# An antibody Fv against a bacterial cold shock domain

The binder covers a patch of a bacterial cold shock domain-containing protein where strands bearing aromatic side chains meet a short helix and loops rich in charged residues. It is an antibody Fv, with a heavy chain (HC) and a light chain (LC), each numbered sequentially rather than by an antibody scheme.

Target sequence: MQNGTVTDFDADRGWGTIRDDVKMHEYFFHCTAIADGSRFIEVGAPCTFVLAPGHGGRFEATDVNSRVAR

Starting design: VH: QVQLVQSGAEVKKPGSSVKVSCKASGYTFTDSPIEWVRQAPGQGLEWMGIIFPGYGFADYNQRFKGRVTITADESTSTAYMELSSLRSEDTAVYYCARNTVPGTEAGSLWGQGTLVTVSS VL: DIVMTQTPLSLSVTPGQPASISCRSSQSVVSSQGRTFLHWYLQKPGQSPQLLIYEVSNRFSGVPDRFSGSGSGTDFTLKISRVEAEDVGVYYCMQALRIQVTFGQGTKLEIK

Predicted structure:
């Protein structure tokens, strides 16, 4: 489990990016990977995530959990 | 003019499958998801699933888990919904819909509907 | 899943009189950014559903101003200030906060 920050999100296409807070590398995620089933996530939100092999052999963020209080 | 045009009505036997098409025109197909909603006679609206055509991600109502497959063909700007192992209670009008107000995910453009009748 | 519950399930209204339809969600339909993904649809007899109100209170293009929406959190209301004959049909609330979209059961509006 890693800590990151959402850096981009396109709600209509359902995809975004998360930057790992330590390594500063960005990872793709799709909104279907947001753990609470939400279709939306705020750019700049602190989150936790898990890396998994994804499309084209690249790692993608999964099990994305926002830590922003609601 | 932006349109969603669905394939014609079908009559099916129990245990078979149906594949309904939804052809999009007048906009960039990969810019928004297509959702599928059905309505049995005299009943309410039931969400079946969604596809994001650009990435090819689909997700489904758990009620249909294992029986519904939603796909998209970018080259023809067409989404498909396939429902397998048909039962009489699957008799319904099947709609595709898309959002035309960016970021709201409120389906505002609907296909004309496709009646699927399942009977012996 | 977020369960959407409408009341009443049926209304019979004299033309020119107001109508009010309630929708309650089992969980909040408000995003972390404060947007509320609660929408209202009308399905007229024999037609596809049509969007009336998006995000609680915004009328979709072409929707008459006698339709209004309000509410917050988990409790929402659609109002028709003066019902007309063309308003006959079934009204649905719907949440799109989650990928798993859910509709209310519908409220049938009839003219008496």
């Amino acid at each position: 489990m890693q800590n990151g920050t959402v850096t981009d999100f396109d709600a209509d296409r359902g995809w975004g990016t998360i930057r790992d807070d330590v390594k500063m590398h960005e990872y793709f995620f799709h909104c279907t990977a947001i753990a609470d089933g939400s279709r939306f996530i705020e750019v700049g939100a602190p989150c936790t995530f898990v890396l998994a092999p994804g499309h084209g052999g690249r790692f993608e963020a999964t099990d994305v959990n926002s830590r922003v209080a609601r | 003019q932006v349109q969603l045009v669905q394939s014609g009505a079908e009559v099916k036997k129990p245990g078979s499958s149906v594949k309904v098409s939804c052809k999009a025109s007048g906009y960039t197909f990969t810019d928004s998801p297509i959702e599928w909603v059905r309505q049995a006679p005299g009943q309410g609206l039931e969400w079946m699933g969604i596809i994001f055509p650009g990435y090819g991600f689909a997700d489904y109502n758990q009620r249909f888990k294992g029986r519904v497959t939603i796909t998209a063909d970018e080259s023809t700007s067409t989404a498909y919904m396939e429902l397998s192992s048909l039962r009489s209670e699957d008799t319904a009008v099947y709609y595709c819909a898309r959002n035309t107000v960016p970021g709201t995910e409120a389906g505002s453009l609907w296909g004309q509907g496709t009646l699927v009748t399942v009977s012996s | 899943d977020i369960v959407m519950t409408q009341t009443p399930l049926s209304l019979s209204v004299t033309p020119g009189q107001p109508a009010s339809i309630s929708c309650r969600s089992s969980q909040s339909v408000v995003s972390s950014q404060g947007r509320t993904f609660l929408h209202w649809y009308l399905q007229k007899p024999g037609q596809s559903p049509q969007l009336l109100i998006y995000e609680v209170s915004n009328r979709f293009s072409g929707v008459p101003d006698r339709f209004s929406g309000s509410g917050s959190g988990t409790d929402f209301t659609l109002k028709i200030s003066r019902v007309e004959a063309e308003d006959v049909g079934v009204y649905y609330c719907m949440q799109a906060l989650r990928i798993q979209v859910t509709f209310g059961q519908g409220t049938k509006l009839e003219i008496k």

All structures and binding outcomes here are computed predictions, with no measured affinities behind them. Each round tests substitutions on the parent, the best design so far. Binder residues carry an HC or LC label, and unlabelled residues belong to the target.

## Around Arg13 and Arg39

Round 1 changes HC phenylalanine 52 to aspartate and HC glutamate 105 to glutamine. In the parent, the phenylalanine rests against Arg13, His30 and Cys31, and the glutamate forms a salt bridge with Arg39. The variant is predicted to bind far more weakly. It has no reliable modelled pose. Losing an aromatic surface and a charge pair could both matter, but their effects cannot be separated.

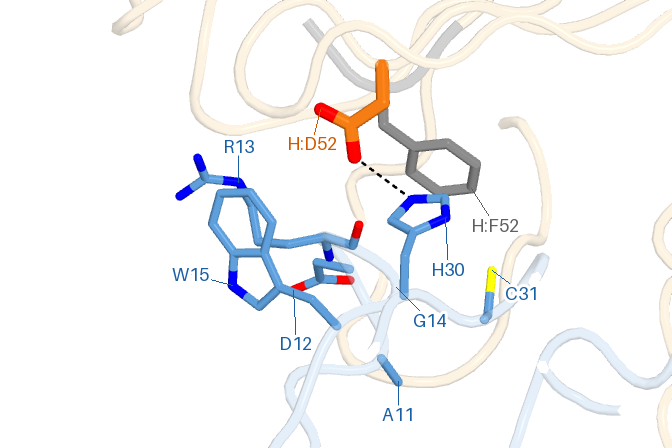
HC phenylalanine 52 to aspartate, with the old side chain gray, the new one orange, and target residues including Arg13, His30 and Cys31 blue. These views use one predicted model apiece and draw its polar contacts as dashes; only those that persist from model to model count as bonds in the text.

Round 2 takes LC valine 101, a CDR-L3 residue that only grazes Arg39, to tyrosine. This substitution is predicted to destabilize the complex greatly. No dependable structure emerges, but the position probably lacks room for a large ring.

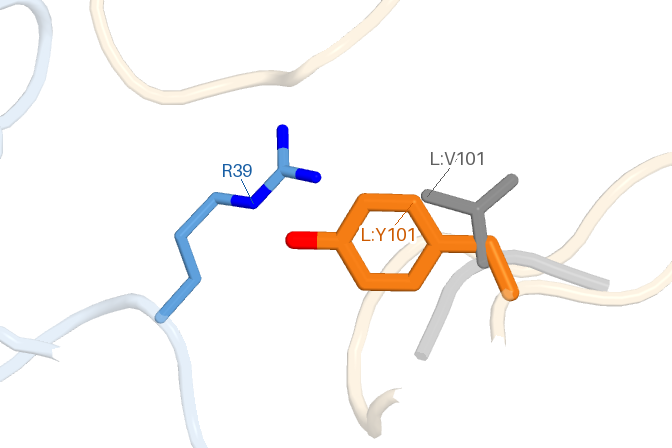
LC valine 101 to tyrosine beside Arg39, with the variant overlaid on the parent's pose.

Round 3 pairs HC asparagine 99 to threonine with LC serine 32 to threonine. The old residues lightly brush Asp12 and Glu42, respectively. Predicted binding is essentially unchanged, so the parent stays. HC Thr99 still brushes Asp12 and LC Thr32 settles against Val68, while HC Tyr55 loses its packing with His55. The gain and loss may offset each other.

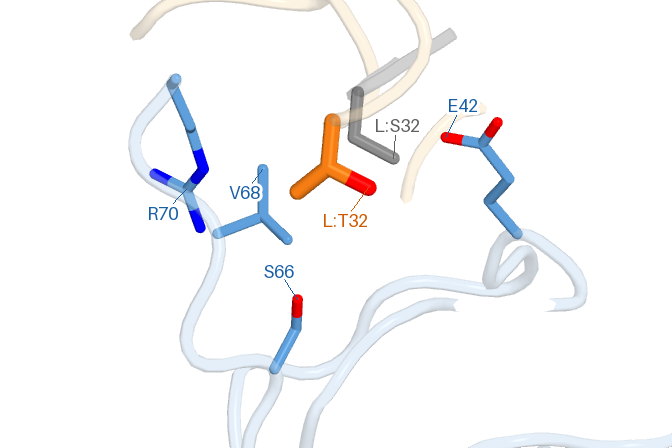
LC serine 32 to threonine, shown with Glu42, Ser66, Val68 and Arg70.

## CDR-L3 and the heavy-chain loops

Round 4 changes LC leucine 97 to phenylalanine and LC valine 101 to isoleucine. The leucine shares a backbone-to-backbone hydrogen bond with Arg39, which the valine just reaches. The pair is predicted to bind more weakly, and its placement on the target is uncertain. Both side chains grow, so either might distort the loop that presents this backbone.

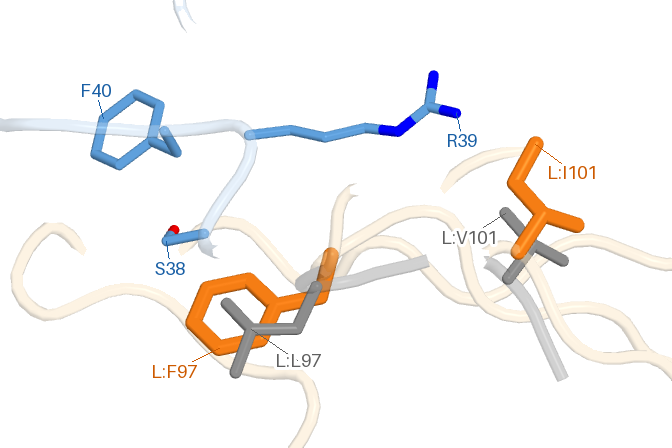
LC leucine 97 to phenylalanine and LC valine 101 to isoleucine, near Ser38, Arg39 and Phe40.

Round 5 converts LC isoleucine 99 to histidine. The isoleucine nestles among Cys31, Thr32 and Arg39, and its backbone hydrogen-bonds to that of Gly37. The substitution is predicted to destabilize the complex severely. No trustworthy pose remains to inspect, but a flat, polar ring is plausibly a poor replacement for a branched hydrocarbon here.

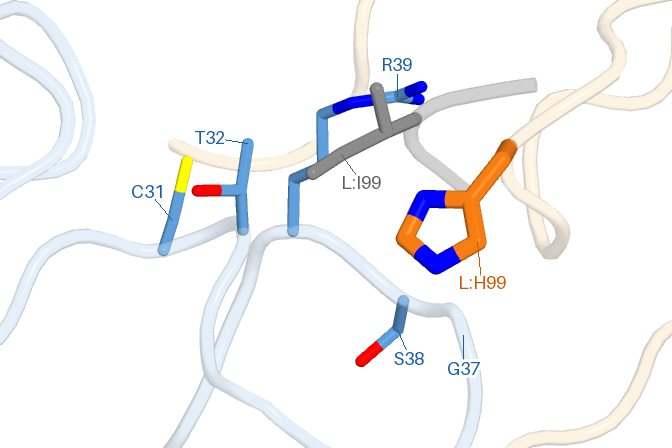
LC isoleucine 99 to histidine, among Cys31, Thr32, Gly37 and Arg39.

Round 6 combines HC phenylalanine 52 to tyrosine with LC arginine 98 to histidine. The phenylalanine contacts Arg13, His30 and Cys31, while the arginine lies against Gly37 and hydrogen-bonds to the Asp36 backbone. This variant is predicted to bind more weakly, with no well-defined pose. The added hydroxyl may be hard to accommodate, or histidine may be too short to reach Asp36.

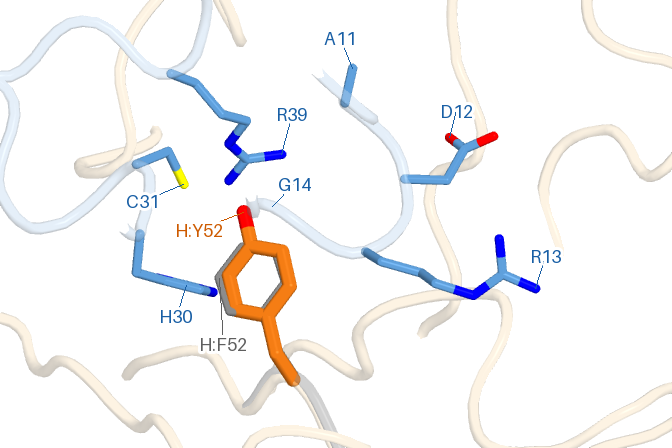
HC phenylalanine 52 to tyrosine, overlaid on the parent's pose near Arg13, His30 and Cys31.

Round 7 changes HC aspartate 31 to lysine and HC asparagine 99 to aspartate. HC Asp31 makes a salt bridge with Arg13, and HC Asn99 skims Asp12. Together the substitutions are predicted to destabilize the complex, and the starting design remains the parent. The new contacts cannot be assigned, though repulsion is a reasonable guess: one substitution puts a positive charge near Arg13, the other a negative charge near Asp12.

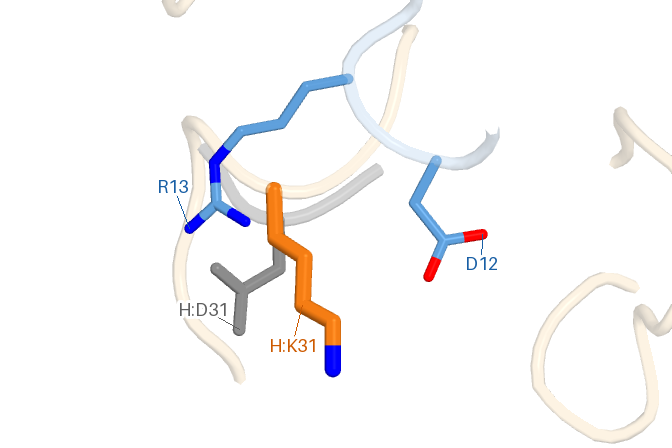
HC aspartate 31 to lysine, next to Asp12 and Arg13.

## The short helix and its neighboring loops

Round 8 takes HC phenylalanine 57, which leans on Thr32 from CDR-H2, to isoleucine. The variant is predicted to bind more tightly and becomes the parent. HC Ile57 keeps the Thr32 contact, while in CDR-H3, HC Thr100 now packs against Asp12 and HC Val101 makes a backbone hydrogen bond to it. The smaller side chain may let the heavy chain seat differently.

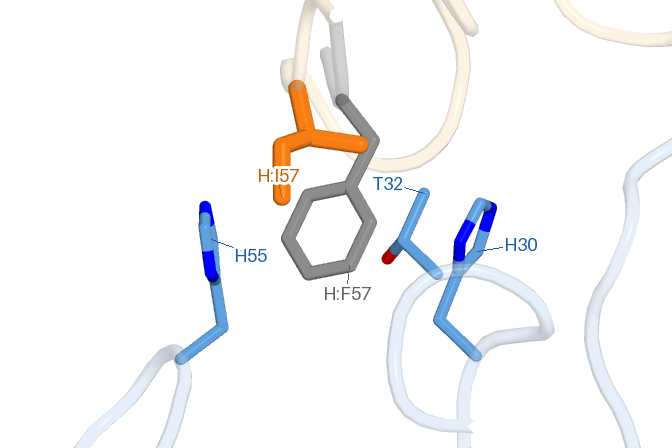
HC phenylalanine 57 to isoleucine, shown with His30, Thr32 and His55.

Round 9 joins LC phenylalanine 37 to tyrosine with LC arginine 98 to lysine. The phenylalanine sits against Phe40, and the arginine contacts Gly37 and the Asp36 backbone. The pair is predicted to stabilize the complex, and both are carried forward. LC Tyr37 still meets Phe40, while LC Lys98 keeps the arginine's contacts and adds a salt bridge with Asp36. That charge pair may contribute, although neither substitution is tested alone.

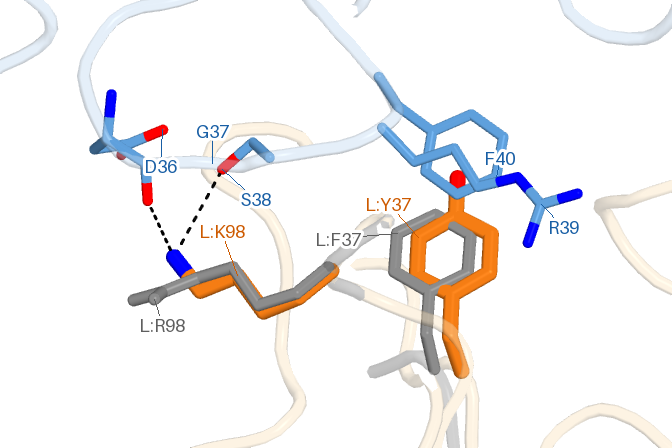
LC arginine 98 to lysine and LC phenylalanine 37 to tyrosine, along the target loop from Asp36 to Phe40.

Round 10 changes HC valine 101 to leucine and LC valine 101 to tyrosine. The HC valine has only glancing contact with Ala11 and Asp12, as the LC valine does with Arg39. The result is predicted to bind much more weakly and cannot be placed reliably. The LC tyrosine, similarly costly alone in round 2, is the likelier cause.

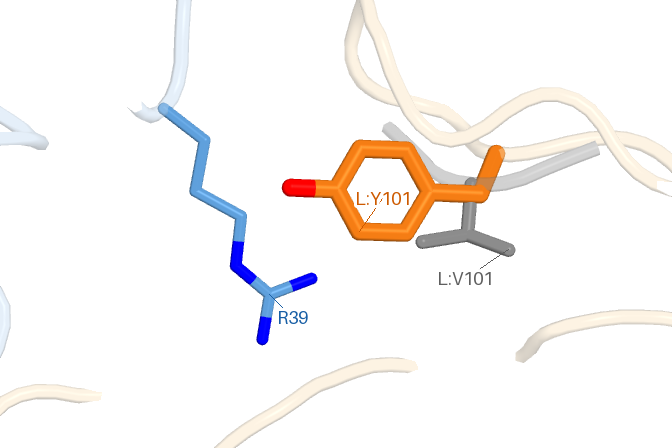
LC valine 101 to tyrosine near Arg39, superimposed on the parent's pose.

Round 11 takes HC phenylalanine 52 to tryptophan and LC serine 32 to proline. In this parent the phenylalanine covers His30, Cys31 and Thr32, and the serine scarcely reaches Glu42 and Val68. The variant is predicted to bind more tightly and replaces the parent. HC Trp52 holds the same three residues and also reaches Arg13, while LC Pro32 only grazes Val68. Elsewhere, LC Ile99 gains a backbone hydrogen bond to Arg39 and HC Tyr55 loses one to His55. The broader ring probably spans this patch better, though proline could also help by stiffening CDR-L1.

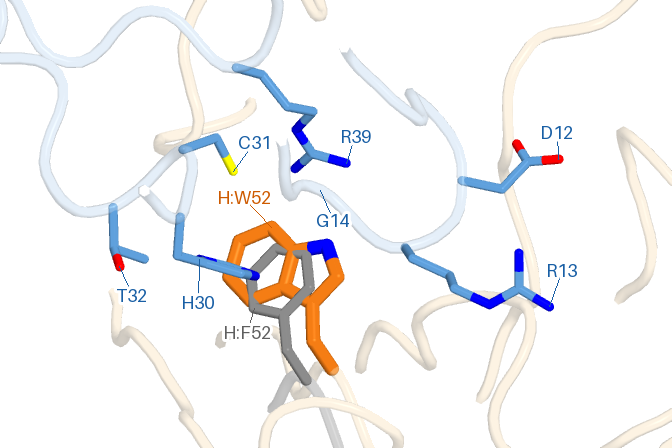
HC phenylalanine 52 to tryptophan, with Arg13, His30, Cys31 and Thr32.

Round 12 changes HC glutamate 105 to glycine and LC alanine 96 to serine. The glutamate, originally paired with Arg39, has no consistent target contact in this parent, and the alanine lies at the fringe of Arg39 and Phe40. These substitutions are predicted to stabilize the complex, and both are kept. Each new residue touches Arg39 and Phe40 only lightly. Farther away, HC Tyr55 gains a hydrogen bond to His55, and both HC Asn99 and the HC Gly103 backbone bond to Asp12. The effect looks indirect, perhaps because glycine lets CDR-H3 rearrange.

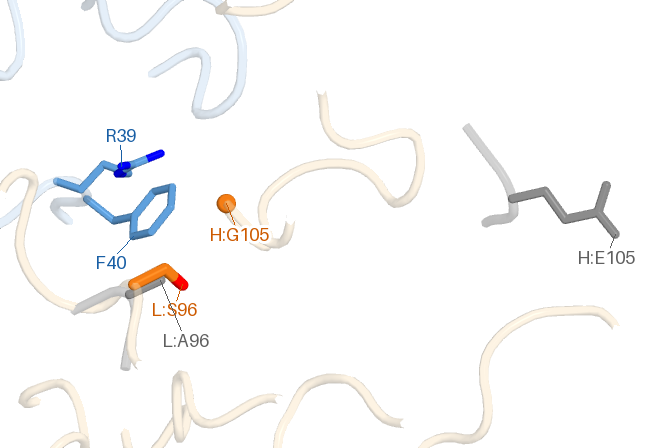
LC alanine 96 to serine and HC glutamate 105 to glycine, near Arg39 and Phe40.

## Near the acidic residues Glu42, Asp36 and Asp12

Round 13 converts LC glutamine 33, which lies against Glu42, to lysine. The variant is predicted to bind about as tightly as the parent and is not adopted. LC Lys33 touches Glu42 without forming a salt bridge, so a nearby opposite charge seems to add little here.

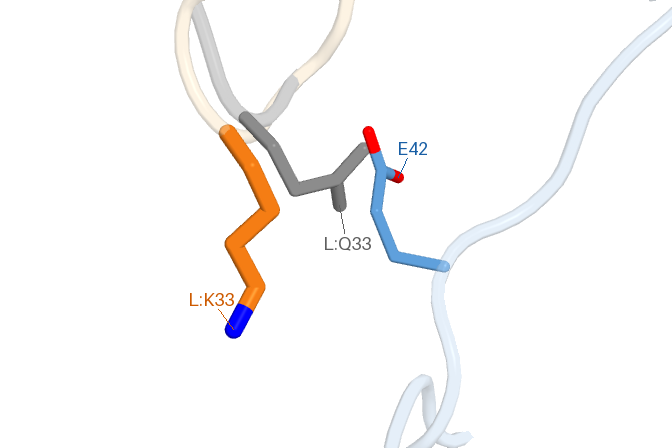
LC glutamine 33 to lysine, beside Glu42.

Round 14 combines HC isoleucine 57 to glycine with LC lysine 98 to arginine. The isoleucine contacts His30 and Thr32, and the lysine rests on Gly37 and holds Asp36 by a salt bridge and a hydrogen bond. Predicted stability is about the same, and the parent stays. HC Gly57 has no persistent contact, LC Arg98 keeps only Gly37, and HC Tyr55 loses its hydrogen bonds to His55 and Glu60. These losses do not explain the neutral outcome, and they caution against crediting round 9 to the salt bridge.

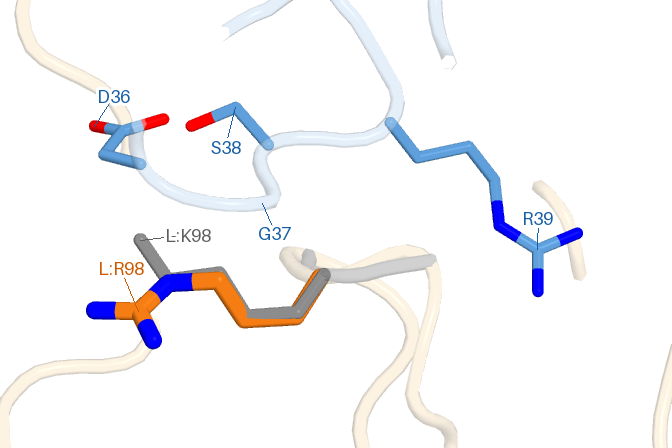
LC lysine 98 to arginine, with Asp36, Gly37, Ser38 and Arg39.

Round 15 changes HC serine 32, in faint contact with Asp12, to tyrosine. The substitution is predicted to leave binding much as it is, and is not kept. HC Tyr32 packs against Asp12, but covering a carboxylate with a ring may bring little net benefit.

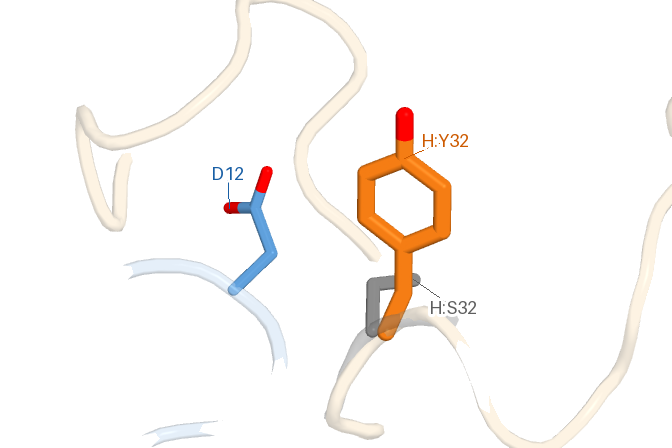
HC serine 32 to tyrosine, next to Asp12.

## The whole interface

The best design is the one from round 12. It carries HC Trp52, HC Ile57, HC Gly105, LC Pro32, LC Tyr37, LC Ser96 and LC Lys98. It is predicted to bind far more tightly than the starting design, and its interface is modelled with confidence.

Final design: VH: QVQLVQSGAEVKKPGSSVKVSCKASGYTFTDSPIEWVRQAPGQGLEWMGIIWPGYGIADYNQRFKGRVTITADESTSTAYMELSSLRSEDTAVYYCARNTVPGTGAGSLWGQGTLVTVSS VL: DIVMTQTPLSLSVTPGQPASISCRSSQSVVSPQGRTYLHWYLQKPGQSPQLLIYEVSNRFSGVPDRFSGSGSGTDFTLKISRVEAEDVGVYYCMQSLKIQVTFGQGTKLEIK

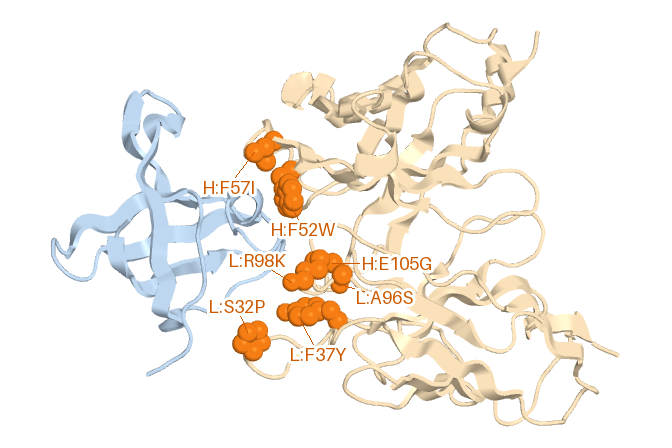
The whole final complex, with the target pale blue, the binder pale orange and side chains that differ from the start as orange spheres.

The predictions favor a broad aromatic ring at HC 52, spanning Arg13 and His30 to Thr32, and a branched hydrophobic residue at LC 99, against Cys31, Thr32 and Arg39. At HC 57 they prefer isoleucine to phenylalanine, although glycine is tolerated in one pairing. Along the loop from Asp36 to Phe40, favored designs have backbone hydrogen bonds from LC 97 and LC 99, a long basic side chain at LC 98 and an aromatic ring at LC 37.

The best design also keeps acids at HC 31 and HC 35 opposite Arg13 and Arg39, and offers Asp12 neutral hydrogen-bond donors from CDR-H3. Its HC Tyr55 lies over Trp15, Phe28, His30 and His55, though neither this residue nor HC Glu35 is tested by substitution.

The clearest things to avoid are tyrosine at LC 101 and histidine at LC 99, each predicted to weaken binding greatly on its own. Evidence from paired substitutions also argues, less firmly, against aspartate or tyrosine at HC 52, histidine at LC 98, extra bulk at LC 97, and like charges facing Asp12 and Arg13.